# Side-chain edits in a minibinder against Rpo4

The target is DNA-directed RNA polymerase subunit Rpo4 from Candidatus Pacearchaeota.

Target sequence: MIIKESKPISMIEADSILEKKKESKEEKIKEVRRYIKKFVRIKKEDAVKIREELSKLDIIKLNDTHITKILDLVPMDAEDLRKIFANEAISLNQEEINKILNVTSKIKVKQ

Starting minibinder sequence: NRNRKLSPREEEENYQATLEMRIFLQTAVNEKTGRENMRIVIPYKPGAKEAAEELKKALAEALEGEPIPVVVELVEQ

Here is the predicted structure of the unmutated complex.
């Protein structure tokens, strides 16, 4: 078996998969969705838009894993954004931080 | 249920482990048949084990009957 593609998805994107079972067929699905919503800070519609916008930024250091963490954690200031890169050998400069925060500032945080 | 009550510290540790849980969507092809399948891989730390197991079960059930076979796999970190 050959893996052709592997991409990270955020918790809200995973919830979109569960949502395909709109019927209350399975109590387990409803319970898991309630659990996921405790951690999700972003609406599904916003996640799609923000992922696209972040991907269009010309920031070589910003990969799909970072974008997925941004969708899960929704950093609203430079301190929180830098935490996503805390275990990296590289860091964001102020211009890169500003570009990312300009995008994430559009998110209405659910908590 | 009292037998599942966690201390505040344990609840915080499980919450942090759940925030660190990752989900990968993979497209796989069988070399001999050319058939595609989808794989959902969930790396998780021990503190997120119950959350990862529940997520796996829910995803597998939600994707049951899809035209392309979907496999959900947990990977403990």
């Amino acid at each position: 078996m050959i893996i052709k593609e592997s991409k990270p998805i955020s918790m809200i994107e995973a919830d979109s998969i569960l949502e395909k079972k709109k019927e209350s067929k399975e109590e387990k699905i409803k319970e898991v969705r309630r659990y996921i919503k405790k951690f999700v800070r972003i609406k599904k519609e916003d996640a799609v838009k923000i992922r696209e916008e972040l991907s269009k930024l010309d920031i070589i250091k910003l990969n799909d894993t970072h974008i997925t963490k941004i969708l899960d954690l929704v950093p609203m200031d430079a301190e929180d954004l830098r935490k996503i890169f805390a275990n990296e050998a590289i860091s964001l400069n102020q211009e890169e931080i500003n570009k990312i925060l300009n995008v994430t500032s559009k998110i209405k945080v659910k908590q | 249920n009292r037998n599942r009550k966690l201390s505040p510290r344990e609840e915080e540790e499980n919450y942090q482990a759940t925030l660190e849980m990752r989900i990968f969507l993979q497209t796989a092809v069988n070399e001999k048949t050319g058939r595609e399948n989808m794989r959902i891989v969930i790396p998780y730390k021990p503190g997120a084990k119950e959350a990862a197991e529940e997520l796996k079960k829910a995803l597998a059930e939600a994707l049951e009957g899809e035209p392309i076979p979907v496999v959900v796999e947990l990977v403990e970190q």

All structures and effects described here come from computation and not from experiment.

1. Predicted binding strength for the T27K/E61I/E64K design seems lower than for the starting sequence, which remains the incumbent. Binder T27, in the first strand, makes backbone hydrogen bonds with target K4 and E5, while binder E61, in the second helix, and E64, in a loop, have no lasting contacts. The edits make the binder more positive, but the design cannot be placed reliably on the target, and no single edit can be blamed.

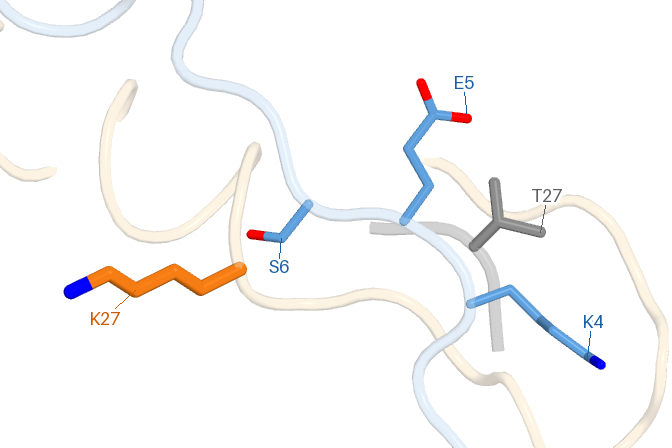
Overlay of T27K near target K4, E5 and S6, with the old side chain gray, the new one orange and target residues blue. Throughout, dashed lines are the polar contacts of just the one model drawn; the discussion ignores those that don't recur across predictions.

2. Predicted affinity for the I23Y design goes down. In the first strand, binder I23 pairs its backbone with target I9 and rests its side chain against the same residue. With tyrosine, no dependable binding arrangement emerges. A likely reason is that a large ring with a polar tip fits poorly where a compact hydrophobic group lies between paired strands. Isoleucine stays.

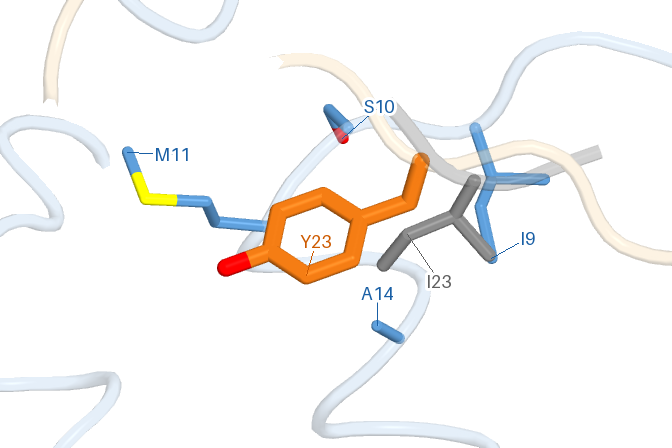
I23Y beside target I9, S10, M11 and A14.

3. The A28Q/E31R/R39D edits are expected to leave this binder less able to bind the target. In the incumbent, A28 and R39, from the first and second strands, lie against target M1, and the binder's loop residue E31 touches target I2. The edited binder's position is uncertain. Changing size and charge all around the target's N-terminus may disturb the fit there, and the edits are dropped.

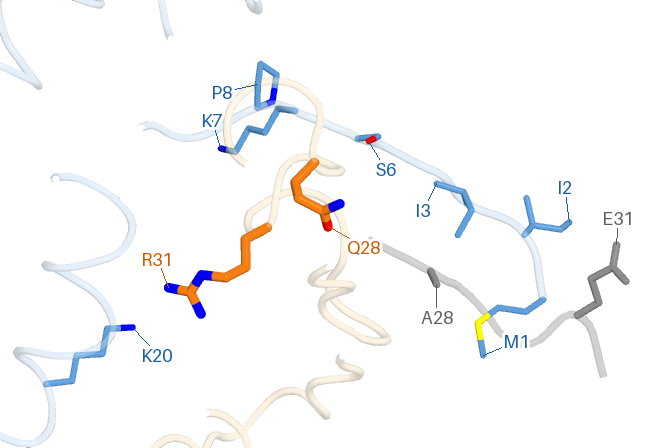
Overlay of E31R and A28Q, with target residues including M1, I2 and I3.

4. The model suggests that Y15R/F24S/Q26Y leaves affinity for the target lower than before. Binder Y15, in the first helix, contacts target F39. Along the first strand, binder F24 covers target P8, and binder Q26 touches target I3 and hydrogen-bonds to target S6. The design has no well-defined placement and is set aside. Lost aromatic packing and a lost hydrogen bond are both plausible causes.

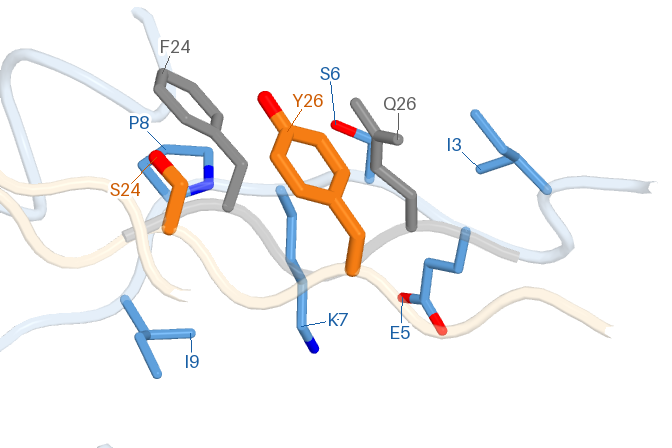
Q26Y and F24S, with target residues including I3, S6 and P8.

5. Modelled binding strength for L25Y/V29Y/E61N seems lower than for the incumbent. Binder L25 and V29 pair with the backbone of target K7 and I2, and their side chains lie along target K7 and K4, whose long stems can support hydrophobic packing. Binder E61 has no regular partner. Tyrosines may crowd the paired strands, although the new complex is too uncertain to show this. The incumbent stands.

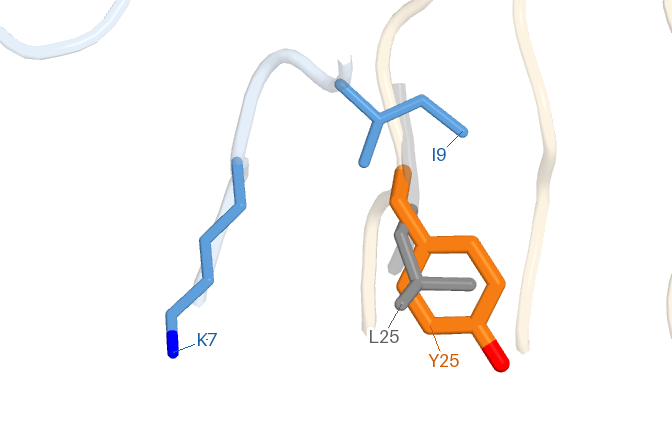
L25Y beside target K7 and I9.

6. For the I23M/Q26L/A28V design, predicted affinity goes down. These first-strand positions face target I9, target I3 and S6, and target M1, respectively. All the replacements are hydrophobic, yet the binder finds no convincing placement. Leucine cannot reproduce glutamine's hydrogen bond to target S6, and the other edits alter side-chain shape, so any of them could contribute. None is kept.

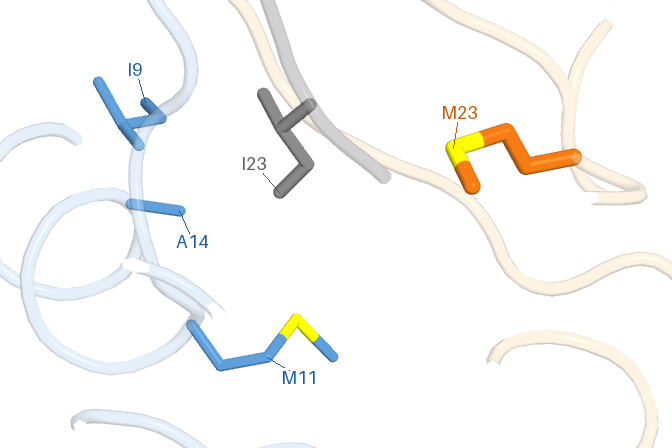
Overlay of I23M near target I9, M11 and A14.

7. The Q26S/V29D edits are predicted to leave the binder less able to bind Rpo4. Serine may be too short to reach target I3 and S6 as glutamine does. Aspartate could in principle attract target K4, but it gives up valine's hydrophobic surface and is a poor strand former. The new contacts cannot be established, so both explanations are tentative, and the incumbent is unchanged.

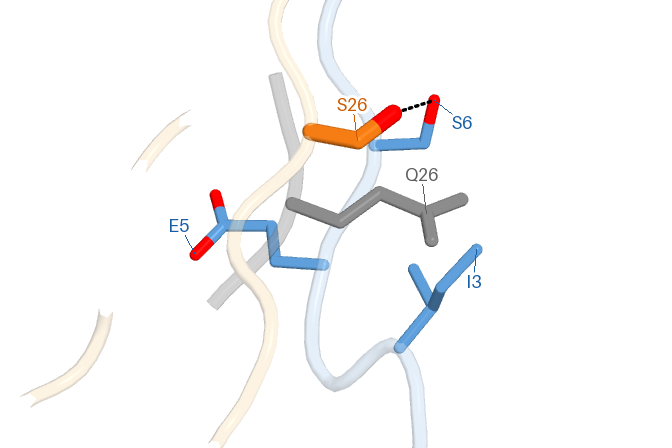
Q26S beside target I3, E5 and S6.

8. The model suggests that I23V leaves affinity where it was. Valine preserves the backbone pairing and packing with target I9 and also touches target M11, while binder M21 loses its contact with that methionine. Set beside I23Y, this implies that the position suits a compact, branched hydrophobic side chain and tolerates a smaller one better than a bulky ring. With no advantage to valine, the incumbent keeps I23.

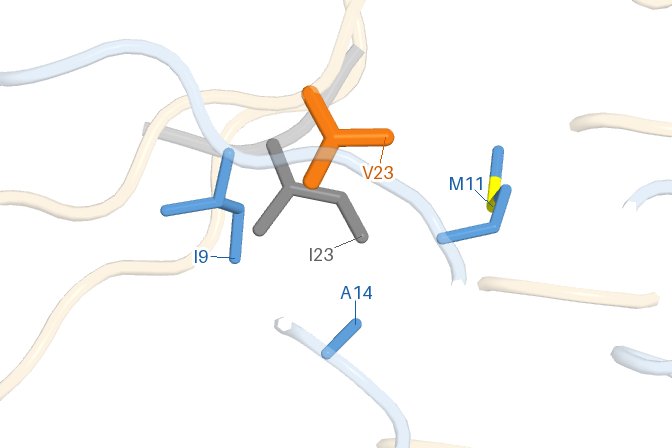
I23V beside target I9, M11 and A14.

9. Computed binding strength for the E54K design seems higher than for the incumbent. Glutamate at this second-helix position only grazes target V32, whereas lysine lies against target Y35. Its long stem and positive charge both suit an aromatic neighbor, which may explain the gain. Elsewhere, binder N14 now hydrogen-bonds to the backbone of target K38 and touches target F39, and binder R22 reaches target T65. This design becomes the incumbent.

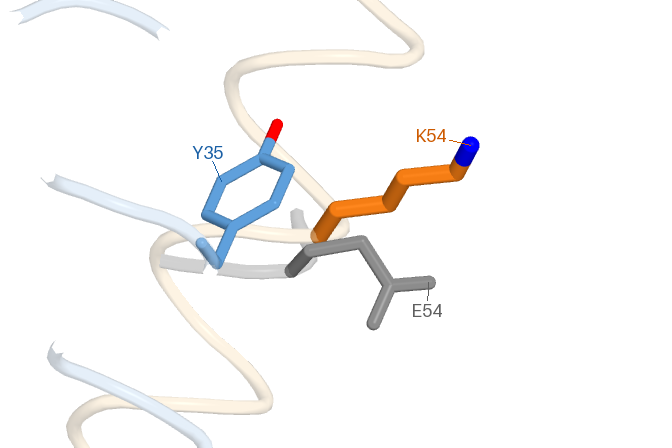
Overlay of E54K beside target Y35.

10. Predicted affinity for the R22M/V29I design goes down sharply. In the incumbent's first strand, R22 lies against target T65 and K69, while binder V29 pairs with target I2 and touches target K4. After the edits, the binder has no reliable position. Methionine removes hydrogen-bonding groups from a polar neighborhood, and isoleucine adds bulk to the paired strand, but their effects cannot be separated. Both are discarded.

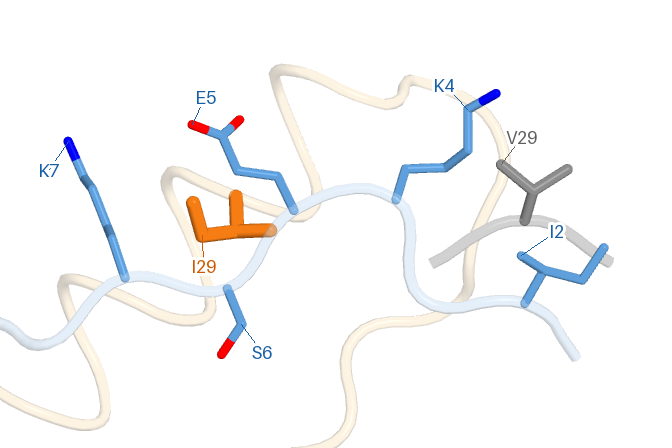
Overlay of V29I, with target residues including I2 and K4.

11. The E11A/R22Q/A58L edits are expected to leave this binder far better able to bind the target. Binder Q22 exchanges arginine's packing for a hydrogen bond to the backbone of target I9. In the second helix, binder L58 spans target E31, V32 and Y35, where alanine reaches only V32. Binder position 11, in the first helix, has no persistent contact in either form. Binder L59 also meets target V32, and binder E61 forms a salt bridge with target K28, though it nears the like charge of target E31. Fuller hydrophobic packing and the added hydrogen bond are plausible contributors, but neither is tested alone. All three edits enter the incumbent.

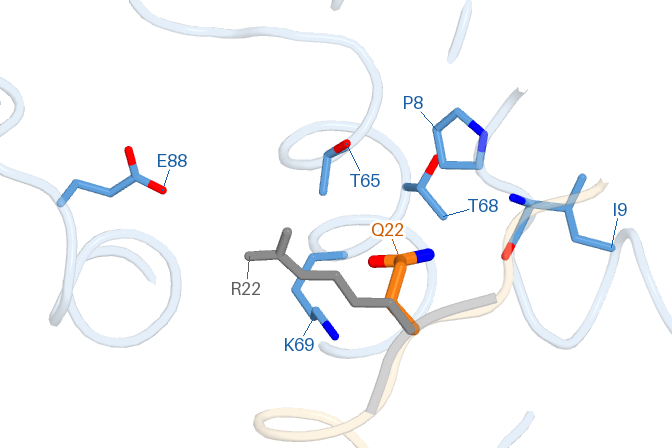
R22Q, with target residues including I9, T65 and K69.

12. The model suggests that T18R/N37Y leaves affinity higher than before. In the incumbent's first helix, T18 contacts target D72 and L73, and its backbone hydrogen-bonds to target K69. Arginine retains these contacts, extends to target F39 and R41, and hydrogen-bonds to the backbone of target K38 and F39. That reach may outweigh repulsion from target R41. In the second strand, binder Y37 settles against target M1, where asparagine has no stable contact. Target K4 also gains packing from binder T27 and a salt bridge from binder E36, while binder F24 leaves target K7. Either edit could account for the gain, and both are carried forward.

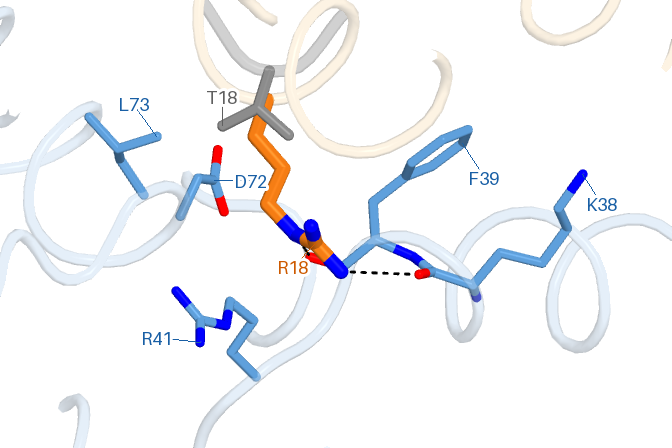
T18R among target K38, F39, R41, D72 and L73.

13. Predicted binding strength for the R2Y design seems level with the incumbent. Binder R2, in the N-terminal loop, only brushes target R41 and Q111, and tyrosine makes no sustained contact. A new contact between binder E66 and target K21 brings no evident benefit. The edited position is probably too peripheral to matter much, and R2 stays.

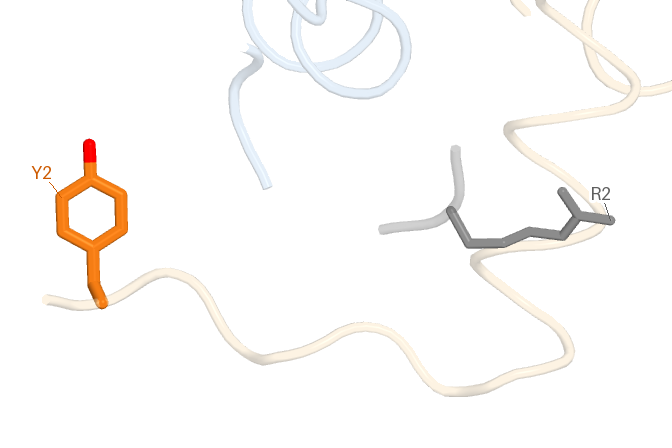
Overlay of R2Y, with no target residue near enough to be drawn.

14. Predicted affinity for the Y15T/T27K design stays the same. In the incumbent, Y15 lies against target L73 and D80 and hydrogen-bonds to target D80 and K83, whereas threonine scarcely reaches L73. Binder K27 preserves the strand pairing and adds packing and a salt bridge with target E5. Among other shifts, binder M21 meets target F39, and binder E36 loses its salt bridge with target K4. Gains on the strand may offset losses on the helix, or both may be minor. Neither edit is kept.

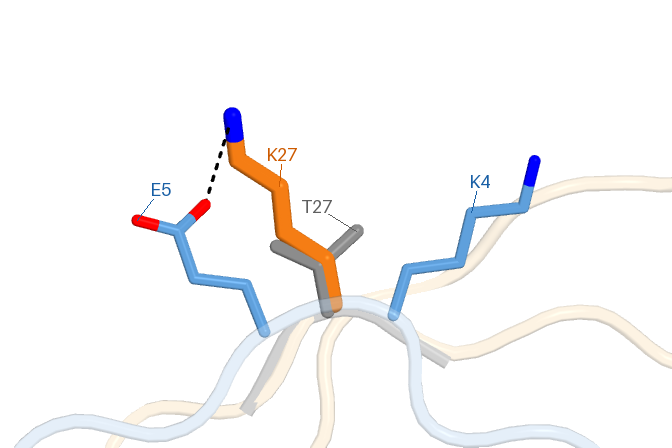
T27K beside target K4 and E5.

15. The F24L/E36Q/E64R edits are expected to leave the binder just as able to bind the target. Binder L24 still covers target P8 but lacks phenylalanine's contact with target T65. The other edits remove the salt bridges from binder E36 to target K4 and from binder E64 to target K25, while binder M21 gains contact with target M11 and F39. Surface salt bridges often contribute little because water competes for the charges, which could explain the tolerance. The incumbent is retained.

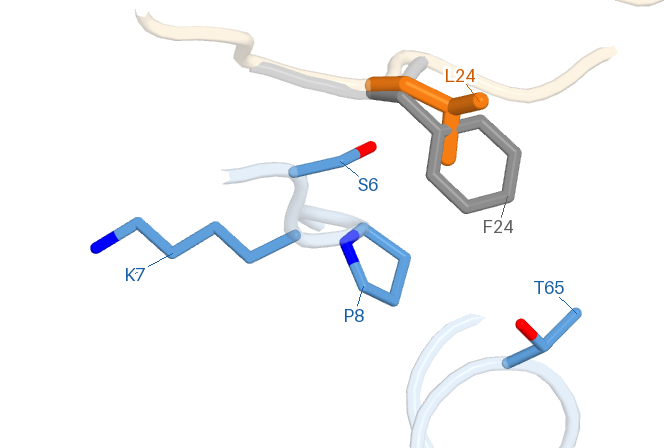
F24L near target S6, K7, P8 and T65.

16. The model suggests that K54V leaves affinity for the target unchanged. Valine rests against target Y35 as lysine does, so the earlier benefit of E54K probably reflects packing or the removal of glutamate more than a need for positive charge. Elsewhere, binder L63 gains contact with target K21, while binder A28 leaves target M1 and binder E64 loses its backbone hydrogen bond to target K25. The incumbent keeps K54.

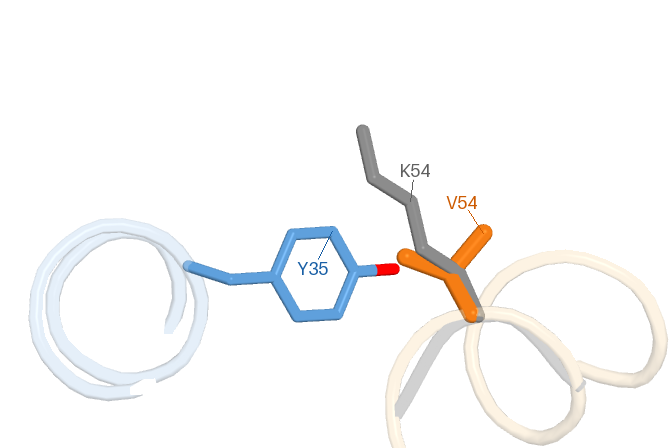
K54V beside target Y35.

The best design overall is design 12, which carries E11A/T18R/R22Q/N37Y/E54K/A58L and is predicted to bind far better than the starting sequence, with a confidently modelled interface.

Final sequence: NRNRKLSPREAEENYQARLEMQIFLQTAVNEKTGREYMRIVIPYKPGAKEAAEKLKKLLAEALEGEPIPVVVELVEQ

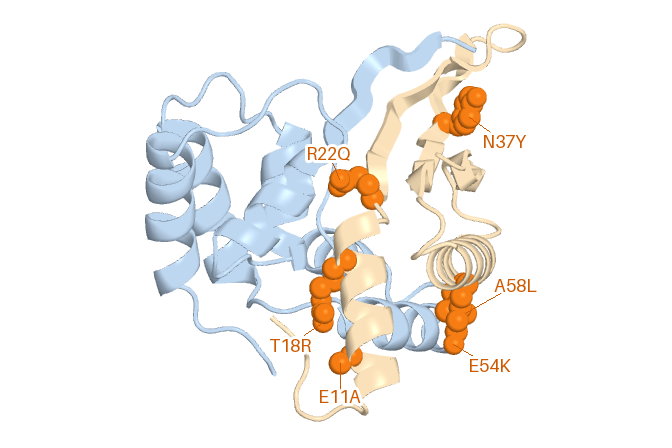
The whole final complex, with the target pale blue, the binder pale orange and side chains that differ from the start shown as orange spheres.

Against this target, the predictions favor a binder whose first strand pairs through positions 23, 25, 27 and 29 with the target's backbone between I2 and I9. Binder position 23 calls for a compact hydrophobic residue, isoleucine or valine, and position 24 accepts phenylalanine or leucine over target P8. The best-ranked designs keep binder L25 and V29, with glutamines at 22 and 26 supplying hydrogen bonds, and surround target M1 with binder E31, Y37 and R39. Apart from position 23, these preferences rest on combined edits.

On the binder's second helix, the predictions favor lysine or valine at 54 against target Y35 and, within a combined edit, leucine at 58 across target V32 and Y35. On its first helix, with the same caution, they favor a long hydrogen-bond donor, arginine, at 18 to reach the backbone of target K38 and F39. Binder position 2 and the salt bridges from 36 and 64 appear to matter less. The clearest things to avoid in the binder are tyrosine at 23 and glutamate at 54. Edits at 26 and 29 also warrant care, since every design that alters either is predicted to bind less well.